# Reading an antibody interface on a hemerythrin-like protein

The surface in question is a helical face of a hemerythrin-like domain-containing protein from Rhizobiaceae, covered by the loops of an antibody Fv. Every structure here is computed, and so everything said about binding is a prediction, not a measurement.

Target: MDHLALIEEHLAAAERHVADGERHVAHQREIVAKLEGNGSDTATARQLLSTFEEALAWHIADRDRLIREKLDAIR

Starting design: VH: EVQLVESGGGLVQPGGSLRLSCAASGFNVLFHRMHWVRQAPGKGLEWVAAIWHIFGYTYYADSVKGRFTISADTSKNTAYLQMNSLRAEDTAVYYCSRGSFERGFAVWGQGTLVTVSS VL: DIQMTQSPSSLSASVGDRVTITCRASQDNDFPVAWYQQKPGKAPKLLIYSDDKLESGVPSRFSGSRSGTDFTLTISSLQPEDFATYYCQQSTPRSTTFGQGTKVEIK

In silico complex, binder last:
């Protein structure tokens, strides 16, 4: 099995997760802002936003590591 | 007040099964990564499994893949570890913990002892 | 998979000593490292997270640092309550790994 091919496969998945995470965070920030503007309770929406932000940070760290592994694998 | 309480440990024969529970209070297990960490008598800490229930993500150490299953039930605010095909080397105190990627494992239960012996 | 090699496995020290414990990650990466204290019969207690950030309620004599793949826990002036076993941990998005532990004993 080709080590570089495996890294590239994982990197493509990580890049998709980052893109999805960015969309989820942006959308959830809009939801929180709308609830704040209404004077509505934001507790659950803020908890979900915090969760999405943590997941995005996690996916970014994964992508960045895989980019380094790819660069290290190229002779 | 954030608390975790493990239960379900005991004595079991090799090849047997056991289900551990981790009851959480003060937070919702749906949103947080929950972990199982074990410690064999006189030995160090070994990470076993994790679940991030809201996303459906589960992760396992190589030593337990295919034998252990981590799960959660949000209606009971409880995480579980189903342990099958138990071996003597699975003998340990099993802790559950709430942890995050960047903040470490700040909340731990008291542990539950699993003994796998003939 | 990342391996964390912790050293020393044990050490003896006196109250007031400066104590240094080291972990080495098997790969150079940006993933955070945490440090834990554990006393017999108790769950581990988080001391340091994200390499060098002190957990709330932990005395300032504890500090953490990173240099490449080497991570260090330092106790600047050992106190009687600091005799315990210490573990490093590196977390990745997919897994987490603990070092083997360092037992700090009274001399």
């Amino acid at each position: 099995m080709d080590h570089l091919a495996l890294i590239e496969e994982h990197l493509a998945a990580a890049e998709r997760h980052v893109a999805d995470g960015e969309r989820h965070v942006a959308h959830q920030r809009e939801i929180v802002a709308k609830l704040e503007g209404n004077g509505s309770d934001t507790a659950t929406a803020r908890q979900l936003l915090s969760t999405f932000e943590e997941a995005l940070a996690w996916h970014i760290a994964d992508r960045d590591r895989l980019i380094r592994e790819k660069l290290d694998a190229i002779r | 007040e954030v608390q975790l309480v493990e239960s379900g440990g005991g004595l079991v024969q090799p090849g047997g099964s056991l289900r551990l529970s981790c009851a959480a209070s003060g937070f919702n297990v749906l949103f947080h990564r929950m972990h199982w960490v074990r410690q064999a008598p006189g030995k160090g800490l070994e990470w076993v499994a994790a679940i991030w229930h809201i996303f459906g993500y589960t992760y396992y150490a190589d030593s337990v893949k295919g034998r252990f299953t981590i799960s959660a039930d949000t209606s009971k605010n409880t995480a579980y570890l189903q342990m099958n095909s138990l071996r003597a080397e699975d003998t340990a105190v099993y802790y559950c913990s709430r942890g995050s990627f960047e903040r470490g494992f700040a909340v731990w239960g008291q542990g539950t002892l699993v003994t796998v012996s003939s | 998979d990342i391996q964390m090699t912790q050293s020393p496995s044990s050490l003896s020290a006196s109250v007031g000593d400066r104590v240094t414990i080291t972990c080495r990650a098997s790969q150079d990466n940006d993933f955070p490292v945490a440090w834990y204290q554990q006393k017999p019969g108790k769950a581990p207690k988080l001391l340091i997270y994200s390499d060098d950030k002190l957990e709330s309620g932990v005395p300032s004599r504890f500090s953490g640092s990173r240099s490449g793949t080497d991570f260090t826990l330092t106790i600047s002036s050992l106190q009687p309550e600091d005799f315990a076993t210490y573990y490093c941990q590196q977390s990745t998005p997919r897994s987490t790994t603990f070092g083997q532990g360092t037992k700090v004993e009274i001399k």

H: and L: mark the binder's heavy and light chains, each numbered sequentially; unprefixed residues belong to the target. At the start, the heavy chain lies along Gln47 to Ala61 and the light chain along Trp58 to Arg68. Each candidate is made from, and compared with, the best design so far, called the template.

## Candidate 1

Problem: What follows from H:p.Phe31Met, H:p.Trp52Val, H:p.Phe55Leu and L:p.Arg94Tyr?

Solution: Predicted binding is weaker, with no reliable pose. In the template, the three heavy-chain rings cover the helix from Gln47 to Trp58, and L:Arg94 forms a salt bridge with Asp62. Losing aromatic surface and that charge may both matter.

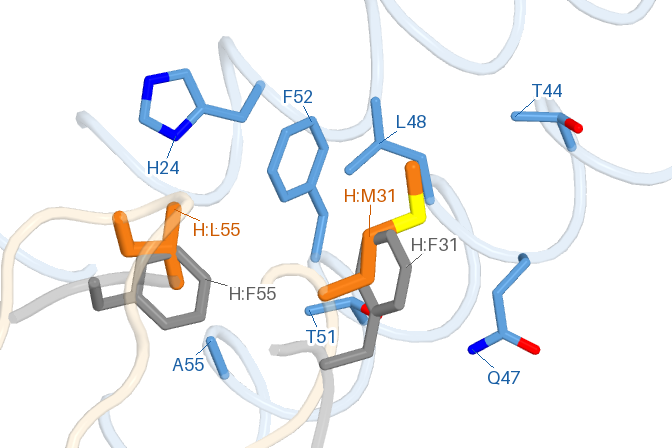
H:p.Phe31Met and H:p.Phe55Leu near Gln47, Leu48 and Phe52, with old side chains gray, new ones orange and target residues blue. These views use one predicted model apiece and draw its polar contacts as dashes; only those that persist from model to model count as bonds in the text.

## Candidate 2

Problem: How does H:p.Phe55Met, in CDR-H2, fare alone?

Solution: The candidate is expected to be a weaker binder, and its placement is uncertain. H:Phe55 rests on Thr51, Phe52 and Ala55. Methionine is also hydrophobic, so this patch probably prefers the shape of a flat ring.

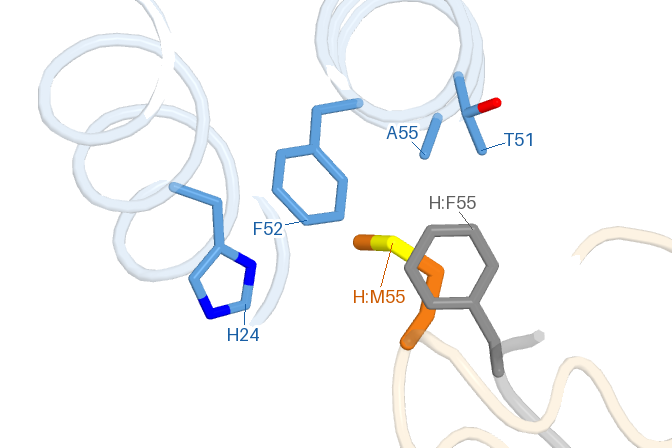
H:p.Phe55Met beside Thr51, Phe52 and Ala55.

## Candidate 3

Problem: What do H:p.Phe31Thr, H:p.Trp52Asp, H:p.Tyr57Trp and L:p.Pro93Phe do together?

Solution: Predicted binding is far weaker, and no dependable pose emerges. Aspartate puts a negative charge where H:Trp52 packs against acidic Glu54, while L:Pro93 in CDR-L3 normally fits against Trp58 and Asp62. Either change could hurt, but no edit is isolated.

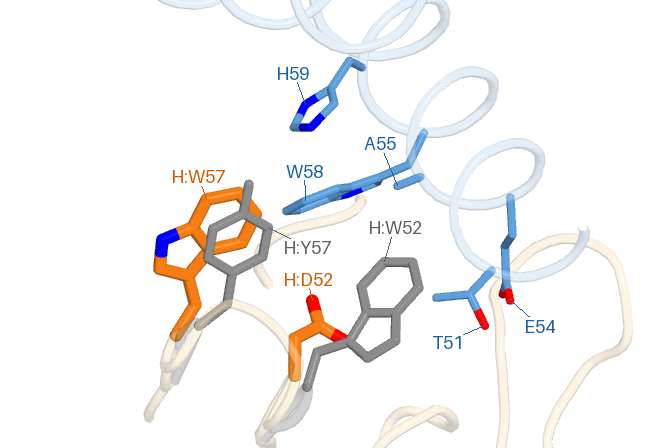
H:p.Tyr57Trp and H:p.Trp52Asp, overlaid on the template's pose, near Glu54, Trp58 and His59.

## Candidate 4

Problem: What comes of H:p.Phe55Trp, H:p.Phe101Leu and L:p.Phe31Met?

Solution: The candidate is predicted to bind much more weakly, without a trustworthy pose. One ring grows and two vanish: H:Phe101 (CDR-H3) from Trp58 and Ala61, and L:Phe31 (CDR-L1) from Ala61 and Arg65. Hydrophobicity alone evidently does not preserve the fit.

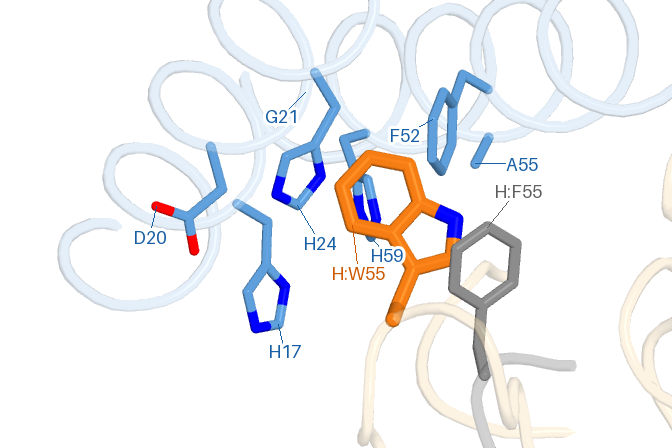
H:p.Phe55Trp near His24, Phe52 and Ala55.

## Candidate 5

Problem: How do H:p.Arg33Asp, H:p.Tyr57Phe, L:p.Phe31Gln and L:p.Arg94Leu compare with the template?

Solution: A far weaker binder is expected, and its position is unresolved. The edits remove the charge that pairs with Asp62, add an acid beside an acidic face, and make L:31 polar. Any of these might contribute.

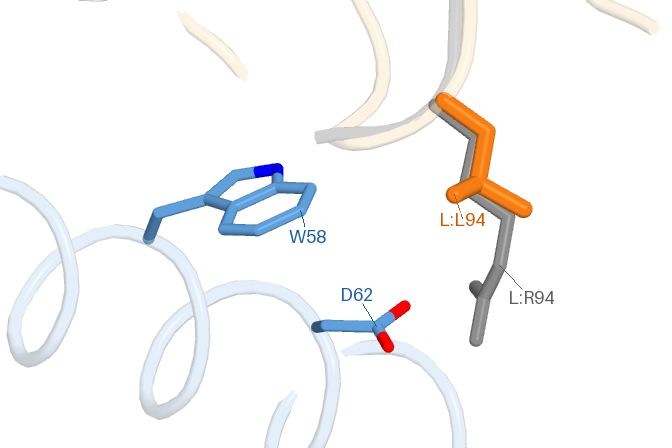
L:p.Arg94Leu, overlaid on the template's pose, near Trp58 and Asp62.

## Candidate 6

Problem: What results from H:p.Trp52Leu, L:p.Asn29Ser, L:p.Phe31Tyr and L:p.Thr92Val?

Solution: Predicted binding is much weaker, with no settled pose. Leucine probably cannot span Thr51 to Trp58 as H:Trp52 does, and serine offers Arg65 less surface than L:Asn29. The separate effects are unknown.

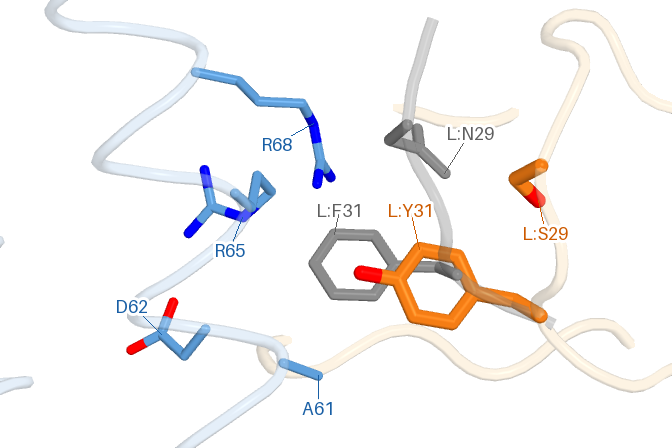
L:p.Phe31Tyr and L:p.Asn29Ser near Ala61 and Arg65.

## Candidate 7

Problem: What happens with H:p.Phe31Leu, H:p.Tyr57Val and H:p.Glu102Thr?

Solution: This candidate is predicted to bind far more weakly and cannot be placed reliably. H:Glu102 has no stable contact to lose, so suspicion falls on shrinking H:Phe31, which meets Gln47 and Leu48 from CDR-H1, and H:Tyr57, which meets His59.

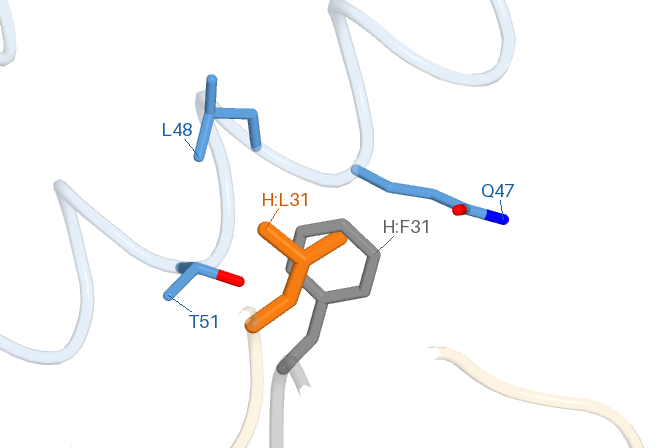
H:p.Phe31Leu near Gln47, Leu48 and Thr51.

## Candidate 8

Problem: What is the effect of L:p.Asn29His, in CDR-L1?

Solution: Predicted binding is stronger, and this becomes the template. Histidine lies against Arg65, as asparagine does. Neighboring L:Asp28 gains packing and a salt bridge with Arg68, suggesting that the loop settles differently. That apparently outweighs L:Asp30 approaching like-charged Asp64, H:Tyr57 leaving His59 and L:Arg94 losing its bridge to Asp62.

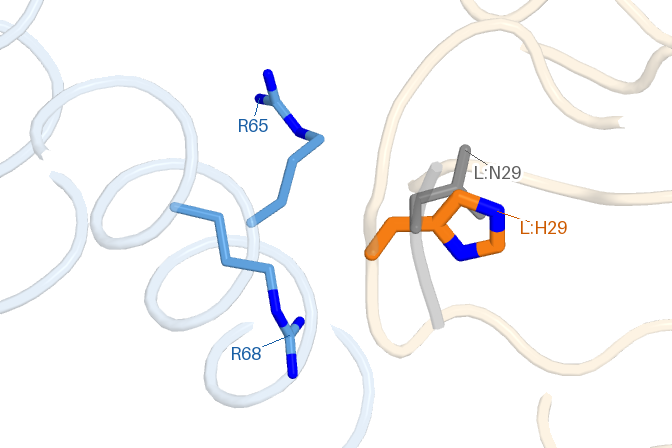
L:p.Asn29His beside Arg65 and Arg68.

## Candidate 9

Problem: Where do H:p.Gly99Ala, L:p.Asp30Arg and L:p.Thr92Val lead?

Solution: The candidate is expected to be a stronger binder, and all three edits carry forward. L:Arg30 removes the repulsion with Asp64 but trades a salt bridge to Arg68 for packing against that like charge, while L:Asp28 stops packing there. H:Ala99 only grazes Glu54, and L:Val92 Trp58, as before. The contacts do not clearly explain the gain.

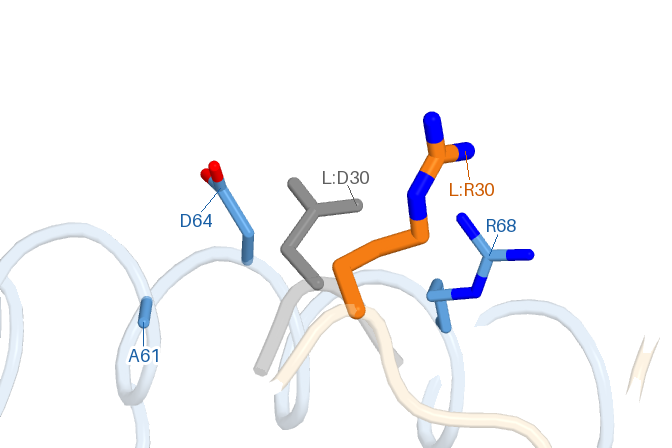
L:p.Asp30Arg near Asp64 and Arg68.

## Candidate 10

Problem: How do H:p.Trp52Phe, L:p.His29Phe, L:p.Arg30Ser and L:p.Phe31Tyr fare?

Solution: Predicted binding is weaker. H:Phe52 no longer reaches Trp58, and L:Ser30 loses touch with the target. L:Tyr31 hydrogen-bonds to the Ala61 backbone but gives up Trp58 and Arg65. L:Pro93 also leaves Trp58. Thinner coverage there may outweigh L:Phe29 reaching Arg68 and the restored L:Arg94 bridge to Asp62.

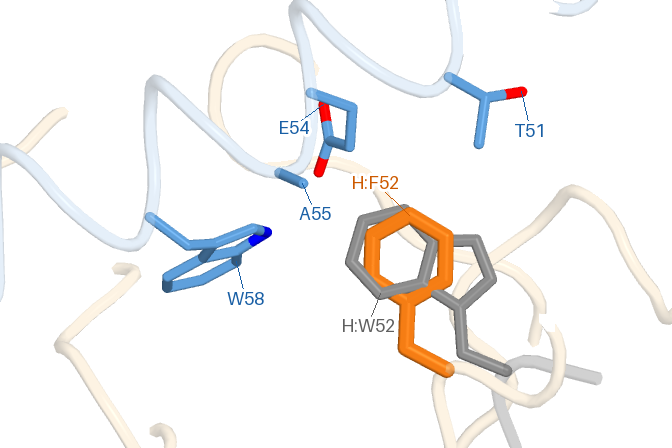
H:p.Trp52Phe near Thr51, Glu54, Ala55 and Trp58.

## Candidate 11

Problem: What follows from H:p.Tyr57Trp, L:p.His29Asn, L:p.Arg30Asp and L:p.Phe31Leu?

Solution: The candidate is predicted to bind more tightly and becomes the template. Where tyrosine has no steady contact, the larger H:Trp57 reaches His17, Ala55 and His59. L:Asn29 stays on Arg65, and L:Asp30 regains the Arg68 salt bridge, though it again nears Asp64. L:Leu31 keeps only Ala61, while L:Gln27 and L:Val92 move onto Arg65, the glutamine hydrogen-bonding to its backbone. The wider coverage plausibly helps, but the credit is shared.

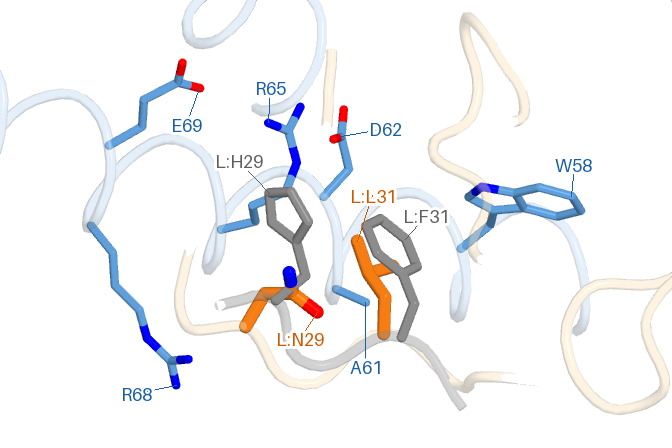
L:p.Phe31Leu and L:p.His29Asn near Ala61, Arg65 and Arg68.

## Candidate 12

Problem: What does L:p.Leu31Gly do alone?

Solution: Predicted binding is far weaker. Glycine has no side chain to cover Ala61, although L:Pro93 moves in. Contacts also disappear between H:Trp57 and His17 and between H:Phe101 and Glu54, along with the L:Gln27 hydrogen bond. Leucine seems to brace the whole arrangement.

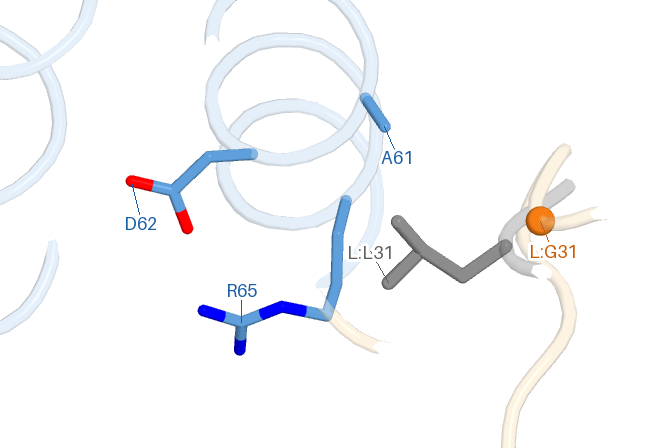
L:p.Leu31Gly near Ala61, Asp62 and Arg65.

## Candidate 13

Problem: What comes of H:p.Phe31Ile, H:p.Phe101Leu and L:p.Asp28Tyr?

Solution: A much weaker binder is expected. H:Ile31 still meets Gln47. H:Leu101 keeps its backbone hydrogen bond to Glu54 but packs only on Trp58, whereas phenylalanine also covers Glu54, Ala57 and Ala61. L:Tyr28 replaces a backbone hydrogen bond to Arg68 with packing, and the L:Asp30 salt bridge breaks. Both sites probably contribute.

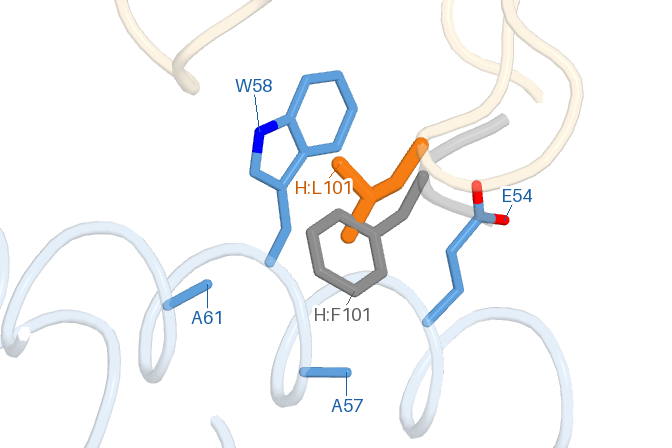
H:p.Phe101Leu near Glu54, Ala57, Trp58 and Ala61.

## Candidate 14

Problem: How does L:p.Asn29Met compare with the template?

Solution: It is predicted to bind far more weakly. Methionine still touches Arg65, but the L:Gln27 hydrogen bond goes, as does packing of H:Trp57 on His17 and H:Phe101 on Glu54. A new bridge from H:Arg33 to Glu54 does not compensate. A long nonpolar chain may seat this loop less well than polar asparagine or histidine.

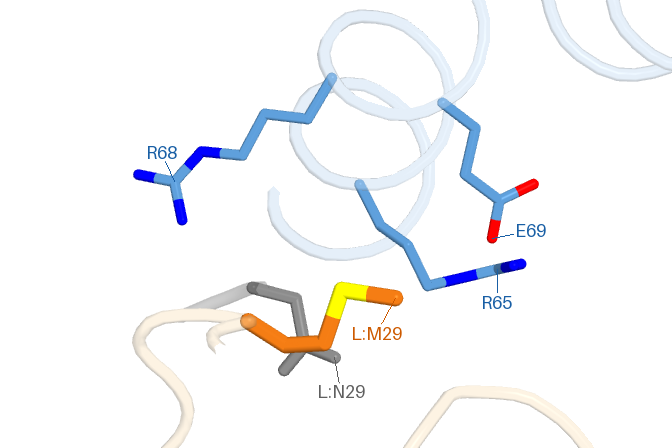
L:p.Asn29Met near Arg65, Arg68 and Glu69.

## Candidate 15

Problem: What results from H:p.Arg33Leu, H:p.Phe101His, L:p.Leu31Phe and L:p.Arg94Tyr?

Solution: Predicted binding is much weaker. L:Phe31 adds Arg65, and L:Tyr94 gains packing on Trp58 and a hydrogen bond to His59. However, H:Leu33 slips back from Trp58, H:His101 stops packing on Glu54 and Ala61, H:Trp57 leaves His17, and L:Gln27 leaves Arg65. These losses appear to dominate.

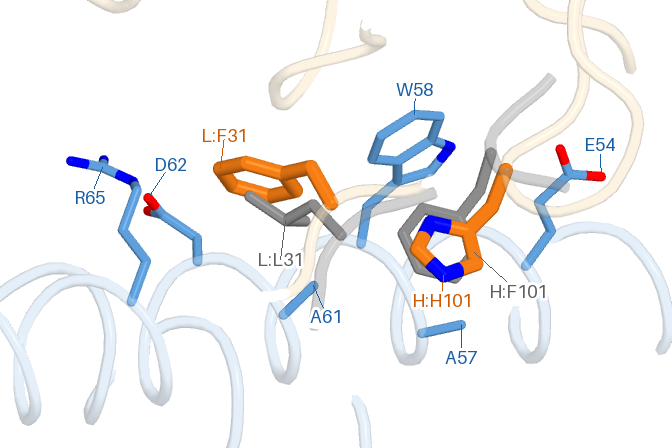
H:p.Phe101His and L:p.Leu31Phe near Trp58, Ala61 and Arg65.

## Candidate 16

Problem: What happens with H:p.Phe101Tyr, L:p.Ser91Asn and L:p.Arg94Ser?

Solution: The candidate is expected to be a far weaker binder. In CDR-L3, L:Asn91 gains a backbone hydrogen bond to Trp58, and L:Ser94 gains hydrogen bonds to Asp62 and Arg65. Yet H:Tyr101 loses Ala61, and L:Val92 loses Arg65. Polar groups must shed water to form such bonds, which may leave too little gain to repay the lost packing.

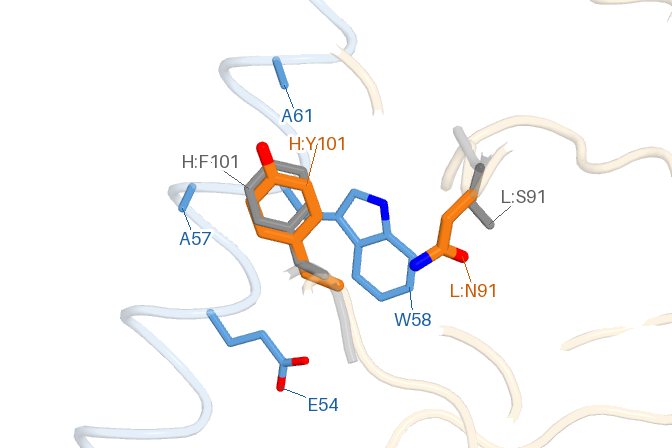
H:p.Phe101Tyr and L:p.Ser91Asn near Ala57, Trp58 and Ala61.

## Candidate 17

Problem: What do H:p.Ile54Tyr, H:p.Phe101Trp and L:p.Arg94Leu do together?

Solution: Predicted binding is far weaker, and the pose is uncertain. In the template, H:Ile54 only brushes Leu48 and Thr51, and L:Arg94 His10. Tryptophan may overfill the site of H:Phe101, though the edits cannot be separated.

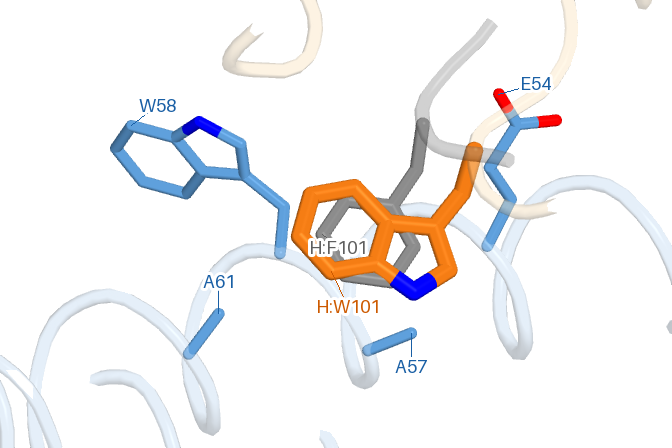
H:p.Phe101Trp near Glu54, Ala57, Trp58 and Ala61.

## What this target wants

Candidate 11 is the best overall, with a confidently modelled interface and far stronger predicted binding than the starting design. It retains H:p.Tyr57Trp, H:p.Gly99Ala, L:p.Phe31Leu and L:p.Thr92Val.

Final design: VH: EVQLVESGGGLVQPGGSLRLSCAASGFNVLFHRMHWVRQAPGKGLEWVAAIWHIFGWTYYADSVKGRFTISADTSKNTAYLQMNSLRAEDTAVYYCSRASFERGFAVWGQGTLVTVSS VL: DIQMTQSPSSLSASVGDRVTITCRASQDNDLPVAWYQQKPGKAPKLLIYSDDKLESGVPSRFSGSRSGTDFTLTISSLQPEDFATYYCQQSVPRSTTFGQGTKVEIK

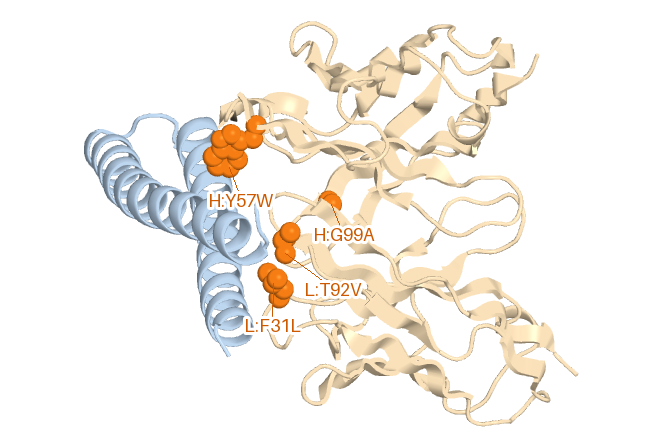
The final complex, with the target pale blue, the binder pale orange and side chains that differ from the start as orange spheres.

The predictions favor aromatic heavy-chain side chains along the helix: H:Phe31 at Gln47, H:Trp52 and H:Phe55 around Thr51 and Ala55, H:Trp57 reaching His17 and His59, and H:Phe101 spanning Glu54 to Ala61. Of these, only H:55 is tested alone. Every candidate replacing H:Phe101 fares much worse, though always with other edits.

On the light chain, they favor hydrophobic bulk at L:31 over Ala61, asparagine or histidine at L:29 against Arg65, and L:Ser91 and L:Pro93 against Trp58. L:Gln27, L:Asp28 and L:Asp30 supply polar contacts to Arg65 and Arg68, although L:30 also appears to tolerate arginine.

The clearest things to avoid are glycine at L:31 and methionine at L:29 or H:55. More tentatively, the predictions discourage giving up packing around Trp58 and Ala61 in exchange for new hydrogen bonds or salt bridges.